Side-chain swaps in an antibody Fv against a putative pterin-4-alpha-carbinolamine dehydratase

One loop arginine on the target, a putative pterin-4-alpha-carbinolamine dehydratase from Pseudomonadota, meets every heavy-chain CDR of the starting Fv. All structures and binding effects here are inferred by computation rather than observed.

Target: MSTALSEKTCSACRGGVPSLDTDEAGKLLAEVPEWQLNDDATLLSREFRFDNFRQAMTFAGQVGELAEEQGHHPVITFGWGFCRIETQTRKIHGLHENDFILAAKIDELLN

Starting Fv: VH: EVTLKESGPALVKPTQTLTLTCTFSGFLFVNPFEEIGWIRQPPGKALEWLANIYVEEEDDYNPSLKNRLTISKDTSKNQVVLTMTNMDPVDTATYYCARADRLNRWVWGQGTMVTVSS VL: DIQMTQSPSSLSASVGDRVTITCLASEDLNNHLAWYQQKPGKAPKLLIYAASRLDSGVPSRFSGSGSGTDYTLTISSLQPEDFATYYCQQYYRVPLTFGGGTKVEIK

This is the structural model for those sequences.
Amino acid sequence: MSTALSEKTCSACRGGVPSLDTDEAGKLLAEVPEWQLNDDATLLSREFRFDNFRQAMTFAGQVGELAEEQGHHPVITFGWGFCRIETQTRKIHGLHENDFILAAKIDELLN
Amino acid sequence: EVTLKESGPALVKPTQTLTLTCTFSGFLFVNPFEEIGWIRQPPGKALEWLANIYVEEEDDYNPSLKNRLTISKDTSKNQVVLTMTNMDPVDTATYYCARADRLNRWVWGQGTMVTVSS
Amino acid sequence: DIQMTQSPSSLSASVGDRVTITCLASEDLNNHLAWYQQKPGKAPKLLIYAASRLDSGVPSRFSGSGSGTDYTLTISSLQPEDFATYYCQQYYRVPLTFGGGTKVEIK
Repeated sequence: MSTALSEKTCSACRGGVPSLDTDEAGKLLAEVPEWQLNDDATLLSREFRFDNFRQAMTFAGQVGELAEEQGHHPVITFGWGFCRIETQTRKIHGLHENDFILAAKIDELLN
Repeated sequence: EVTLKESGPALVKPTQTLTLTCTFSGFLFVNPFEEIGWIRQPPGKALEWLANIYVEEEDDYNPSLKNRLTISKDTSKNQVVLTMTNMDPVDTATYYCARADRLNRWVWGQGTMVTVSS
Repeated sequence: DIQMTQSPSSLSASVGDRVTITCLASEDLNNHLAWYQQKPGKAPKLLIYAASRLDSGVPSRFSGSGSGTDYTLTISSLQPEDFATYYCQQYYRVPLTFGGGTKVEIK
């Protein structure tokens, strides 16, 4: 029985490890179906919608604290009524399981 | 517009330490999806990767240059520095720095020629 | 280490010719493959990234194709300004490695 992504913890990534291929990324994407892959499957993103700036700002702060706790950091862009999260593992020039673990934990912030 | 420029000595004697500086503009090197690397090219020969530096990850080094390389950054000066110890005439090359964005699109500096001779 | 075998090492062609350059990787690259053009005395210029995507400003006569271990750069109609050396590069995993280059000479 596999552990749900949101229950895992991000781990250090070594540069000699290959990034996830399209099939591997697709399987993990099924666990975070509201997130999107870019065309090359090297970037994972989701835009969250809110009623105002304060809600977006509060959510961005929650994502930031989660990222610090996990040791894996996204780019967070927010403004009036939205927060967009992008994640990638630069060292491997693409996606790692960590990106999907972070995405799954971010989704749980709304529960 | 992203630009990078390499600077350092044109001539180094064998056994000396080479220090090269990459000064960049058009980005701040604070985005975790960016990386800066060093590549060299001996005259008339192929390109050889040396090292990568990241915003928040551990540096990567070409293992064939075993413990001779150190890469560091000073983001307040928009600079990345490469140090290579124990230079030898076979290290004579043009040295480039380059930056990749989140889509793996690399932009290269013009390069600086370093000659290692007595 | 991922070895990159590029062929041919050199070629001569006429303006208007279709030119094909191949790059074989010792491992599947998952399309983490770039093509560069380098003119004498100049830095490499990115042509293609992600195996098939043209970088901004690159003429449409350049195209990249392939997957897995086999990749190809094609120039559909060679122009005088295309005289250069071309390199493939993998960025799938460190150490990052380059092909040996293909020198294209215009007759």

Numbering runs sequentially along each chain. That arginine is target R90, with K91 and H93 in the same loop. The site also includes target L43 and V75, both hydrophobic, and the acidic D39, D40 and E86.

The first trial, heavy-chain P32I, probably leaves the Fv binding more tightly in the model. This CDR-H1 proline touches only target V75, while isoleucine also reaches H73 and P74. The branched side chain seems to cover that patch better, and this design becomes the current lead.

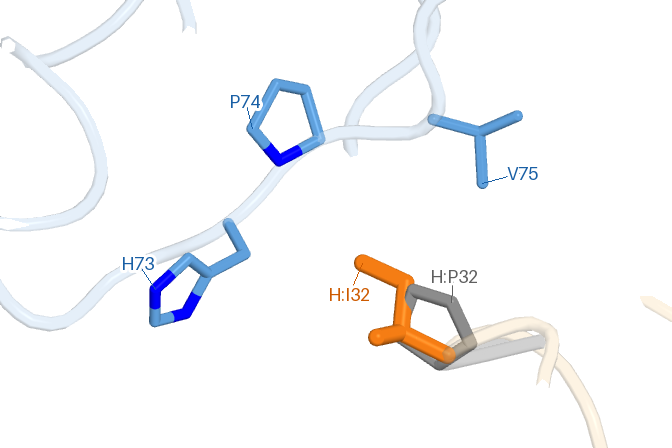
Heavy-chain P32I, with the old side chain gray, the new one orange, and target H73, P74 and V75 blue. These views use one predicted model apiece and draw its polar contacts as dashes; the text follows the consensus of the predictions, so the two can differ.

Once heavy-chain Y54W is in the sequence, predicted affinity is lower. Either ring in CDR-H2 lies against target R90 and K91, but neighboring contacts shift, and heavy-chain E57 loses its hydrogen bond to the target K91 backbone. The larger indole may crowd its neighbors, so tyrosine stays.

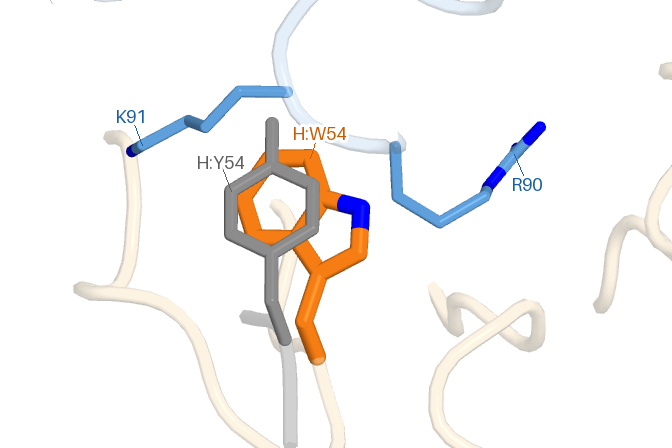
Heavy-chain Y54W with target R90 and K91.

Light-chain H32R makes for a better predicted binder. The CDR-L1 histidine hydrogen-bonds to target S19 and the H93 backbone. Arginine keeps S19 and trades H93 for the backbones of target L20 and D40, plausibly because its long, donor-rich side chain suits exposed carbonyls. Although light-chain Y91 loses its hold on target H93, the swap joins the current lead.

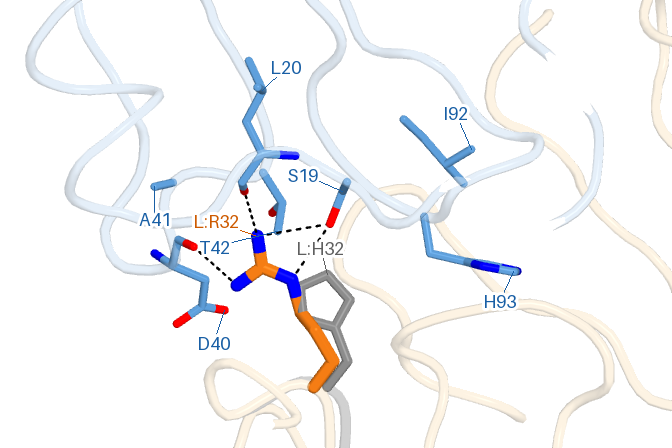
Light-chain H32R with target S19, L20, D40, A41 and H93.

Heavy-chain F33L probably loosens modelled binding. The CDR-H1 phenylalanine spreads across target L43, V75, E86, T87 and Q88, whereas leucine reaches only V75 and Q88. It appears too small for this surface and is dropped.

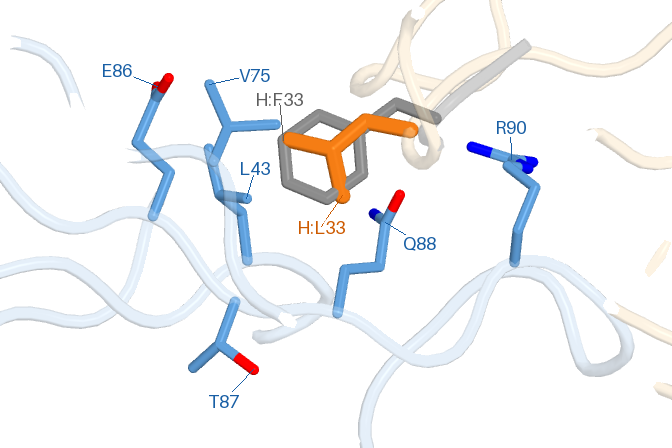
Heavy-chain F33L with target L43, V75, E86, T87 and Q88.

With heavy-chain D60Y and light-chain V94L in place, expected affinity is lower. The CDR-H2 aspartate forms a salt bridge with target K91, while tyrosine finds no lasting partner. In CDR-L3, valine only grazes target G16, and leucine rests against G15 and H93. Losing the charge pair and nearby hydrogen bonds to K91 is a likely cost, but neither swap is tested alone, and neither is kept.

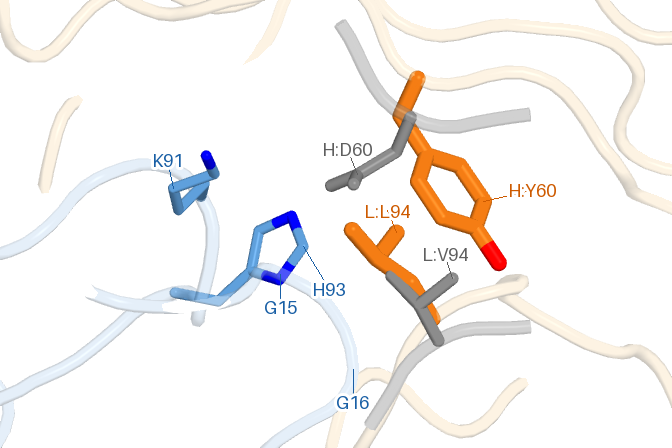
Light-chain V94L and heavy-chain D60Y with target G15, G16, K91 and H93.

Heavy-chain R102S makes for an essentially unchanged binder in the prediction. The CDR-H3 arginine touches target L43, pairs with E86 and hydrogen-bonds through its backbone to Q88 and R90. Serine retains only the Q88 bond, suggesting that the salt bridge adds little net benefit. The current lead keeps arginine.

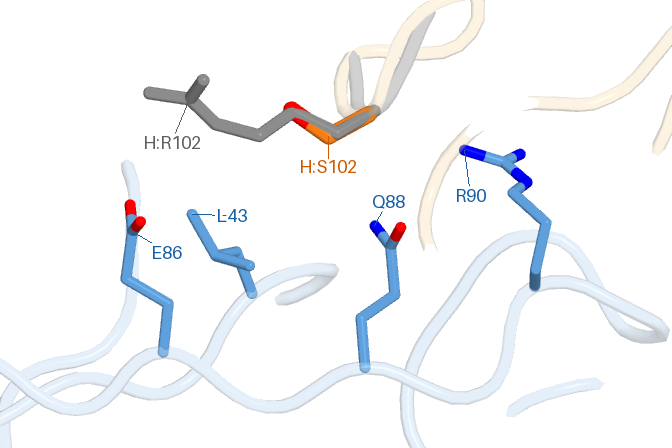
Heavy-chain R102S with target L43, E86, Q88 and R90.

Heavy-chain N104Q is predicted to leave the Fv binding far less tightly. This CDR-H3 asparagine hydrogen-bonds to target R90 and the H93 backbone. Glutamine still touches H93 but loses those bonds, presumably because the extra methylene misplaces its amide. New contacts elsewhere do not compensate, and asparagine stays.

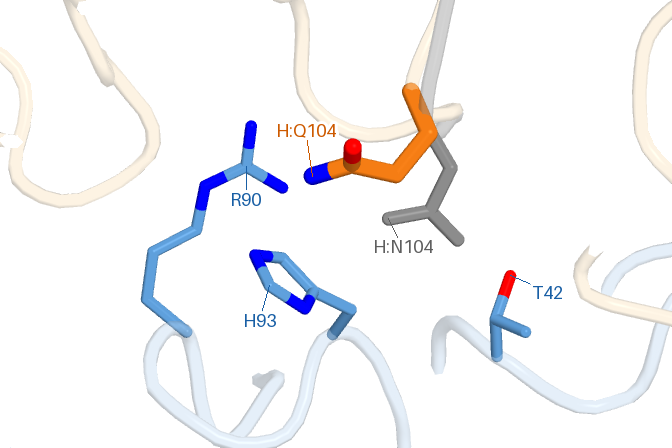
Heavy-chain N104Q with target T42, R90 and H93.

Once heavy-chain E57Q is in, computed affinity is about the same. Both CDR-H2 residues lie against target K91 and hydrogen-bond to its backbone, so the charge here looks dispensable. The current lead stands.

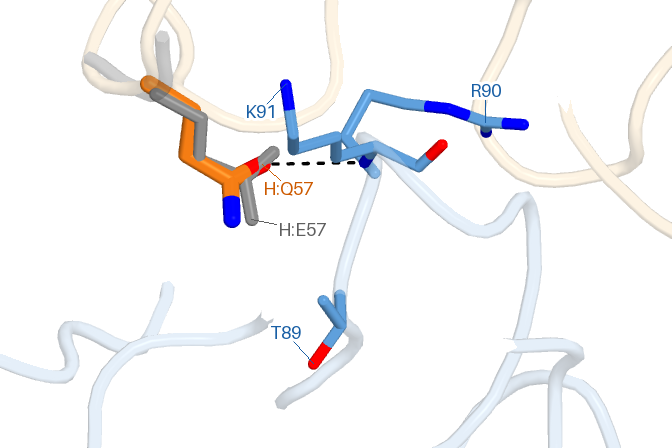
Heavy-chain E57Q with target T89, R90 and K91.

Light-chain Y91T makes for a worse predicted binder. The CDR-L3 tyrosine only brushes target I92 and H93, and threonine still brushes H93. However, light-chain L96 slips off target H93, and heavy-chain D60 sits less snugly against target K91. The ring may support its neighbors, and it stays.

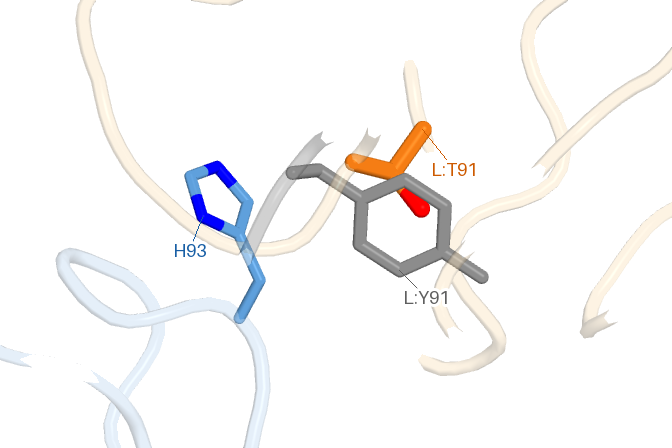
Light-chain Y91T with target H93.

Heavy-chain F33Y probably weakens modelled binding. Tyrosine gains a hydrogen bond to the target E86 backbone but gives up phenylalanine's contact with L43 and T87. Accommodating the hydroxyl may shift the ring, and the swap is dropped.

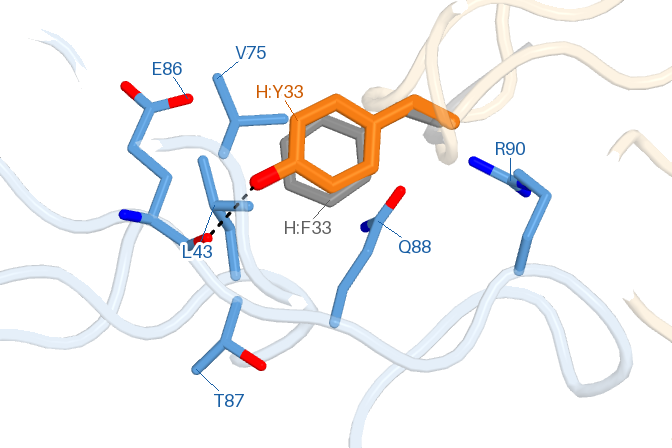
Heavy-chain F33Y with target L43, V75, E86, T87 and Q88.

With heavy-chain F33L and R102E together, predicted affinity is lower. Leucine again loses target L43, E86 and T87, while glutamate replaces the salt bridge to E86 with a like charge close by. Repulsion is plausible, but the leucine already hurts alone, so glutamate's share is unclear. Neither carries forward.

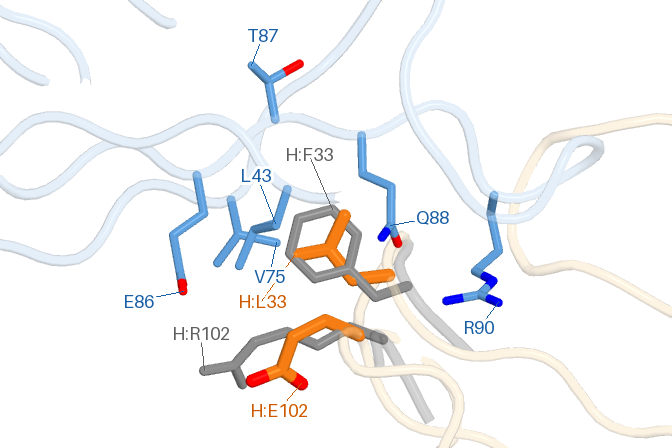
Heavy-chain F33L and R102E with target L43, V75, E86, Q88 and R90.

Heavy-chain N31I makes for much the same binder in the model. Either CDR-H1 residue merely skims target V75. Heavy-chain I32 loses target P74 and V75 at no evident cost, so those contacts may not fully explain the first trial. The current lead stands.

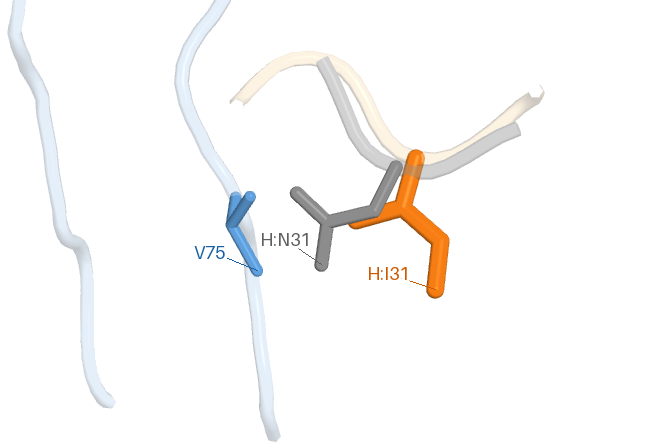
Heavy-chain N31I with target V75.

Heavy-chain F33P with light-chain R53N is expected to leave the Fv binding less tightly. Proline keeps none of the ring's contacts, and heavy-chain I32 also leaves its patch. In CDR-L2, arginine's salt bridges to target D39 and D40 give way to a glancing contact with D40. Either loss could be responsible, and both swaps are dropped.

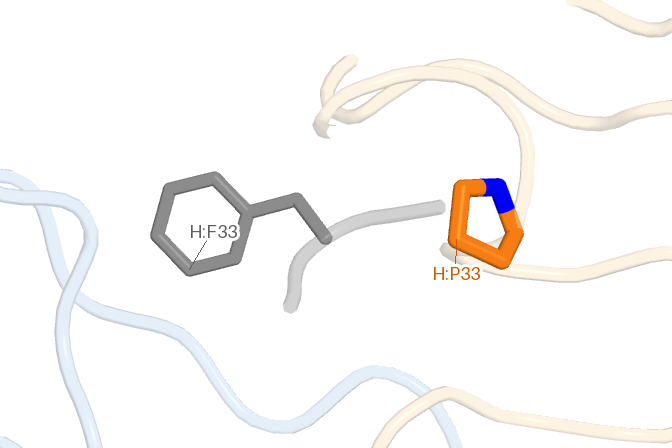
Heavy-chain F33P, with the old binder laid onto the new pose and no target residue near enough to draw.

Once heavy-chain R102K and light-chain Y49V are in, predicted affinity is higher. Lysine reproduces arginine's contacts with target L43, E86, Q88 and R90. The light-chain framework tyrosine grazes target D40, while valine makes no consistent contact. The contacts do not explain the gain, and neither swap can claim it alone. Both join the current lead.

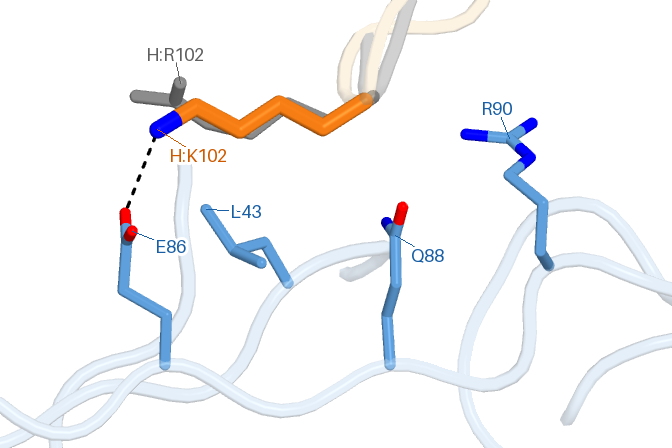
Heavy-chain R102K with target L43, E86, Q88 and R90.

Heavy-chain F33L with K102Y makes for a far worse predicted binder. Leucine holds only target V75, and tyrosine keeps L43 and Q88 but loses the E86 salt bridge and the backbone bond to R90. Both swaps weaken contact with the same surface, so their effects may compound. Neither is kept.

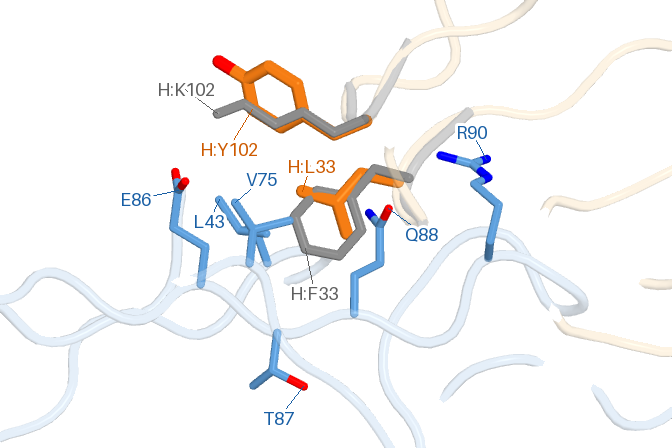
Heavy-chain F33L and K102Y with target L43, V75, E86, Q88 and R90.

Light-chain R32Y with R53Y probably leaves modelled binding far weaker. In the current lead, light-chain R32 bonds to target S19 and the L20, D40 and A41 backbones, while light-chain R53 pairs with target D39 and D40. The variant cannot be placed reliably, so its contacts are unknown. Removing positive charge beside an acidic loop is a plausible cause, and the arginines stay.

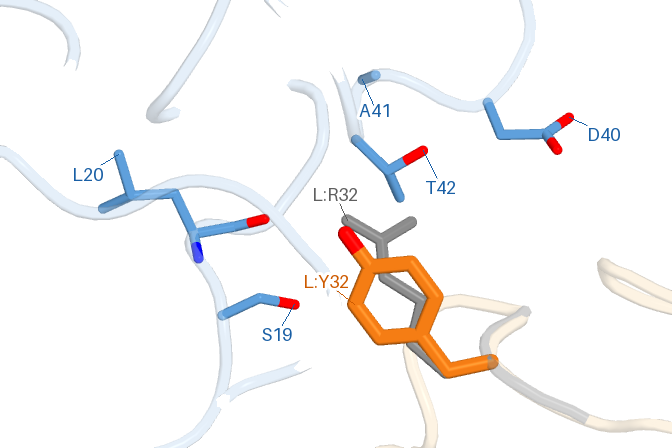
Light-chain R32Y, with the variant laid onto the earlier design's pose beside target S19, L20, D40, A41 and T42.

With heavy-chain D101Q in place, computed affinity is lower. The CDR-H3 aspartate hydrogen-bonds through its backbone to target R90, which glutamine scarcely reaches. Since that bond is a main-chain one, aspartate may help by shaping the loop. The swap is dropped.

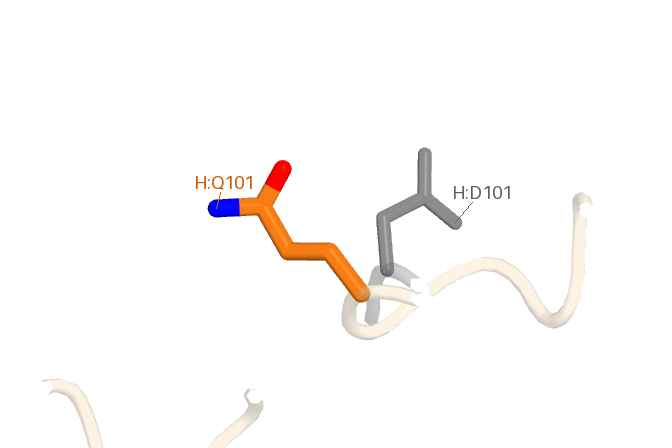
Heavy-chain D101Q, with no target residue near enough to draw.

The best design overall carries heavy-chain P32I and R102K with light-chain H32R and Y49V. It is predicted to bind far better than the starting Fv, and its interface is modelled with confidence.

Final Fv: VH: EVTLKESGPALVKPTQTLTLTCTFSGFLFVNIFEEIGWIRQPPGKALEWLANIYVEEEDDYNPSLKNRLTISKDTSKNQVVLTMTNMDPVDTATYYCARADKLNRWVWGQGTMVTVSS VL: DIQMTQSPSSLSASVGDRVTITCLASEDLNNRLAWYQQKPGKAPKLLIVAASRLDSGVPSRFSGSGSGTDYTLTISSLQPEDFATYYCQQYYRVPLTFGGGTKVEIK

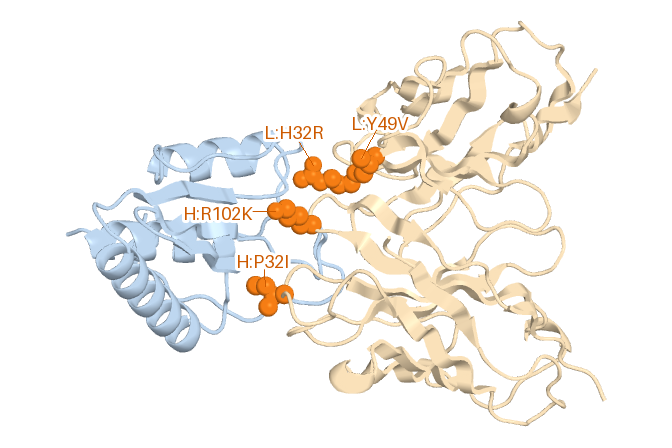
The final complex, with the target pale blue, the binder pale orange and the changed side chains as orange spheres.

Against this target, the predictions favor hydrophobic cover around target V75, from isoleucine at heavy-chain 32 and phenylalanine at heavy-chain 33. For the target's R90 to H93 loop, they favor a close polar fit from heavy-chain N104 and D101, alongside salt bridges from heavy-chain D60 and the untested E35. Near target D39 and D40, they favor arginine at light-chain 32 and probably at light-chain 53, which is never changed alone.

Heavy-chain 31, 57 and 102 each tolerate a swap and look more forgiving. The predictions argue against shrinking or hydroxylating heavy-chain F33, lengthening heavy-chain N104 or D101, enlarging heavy-chain Y54, trimming light-chain Y91, and stripping the positive charge that faces the target's acidic loop.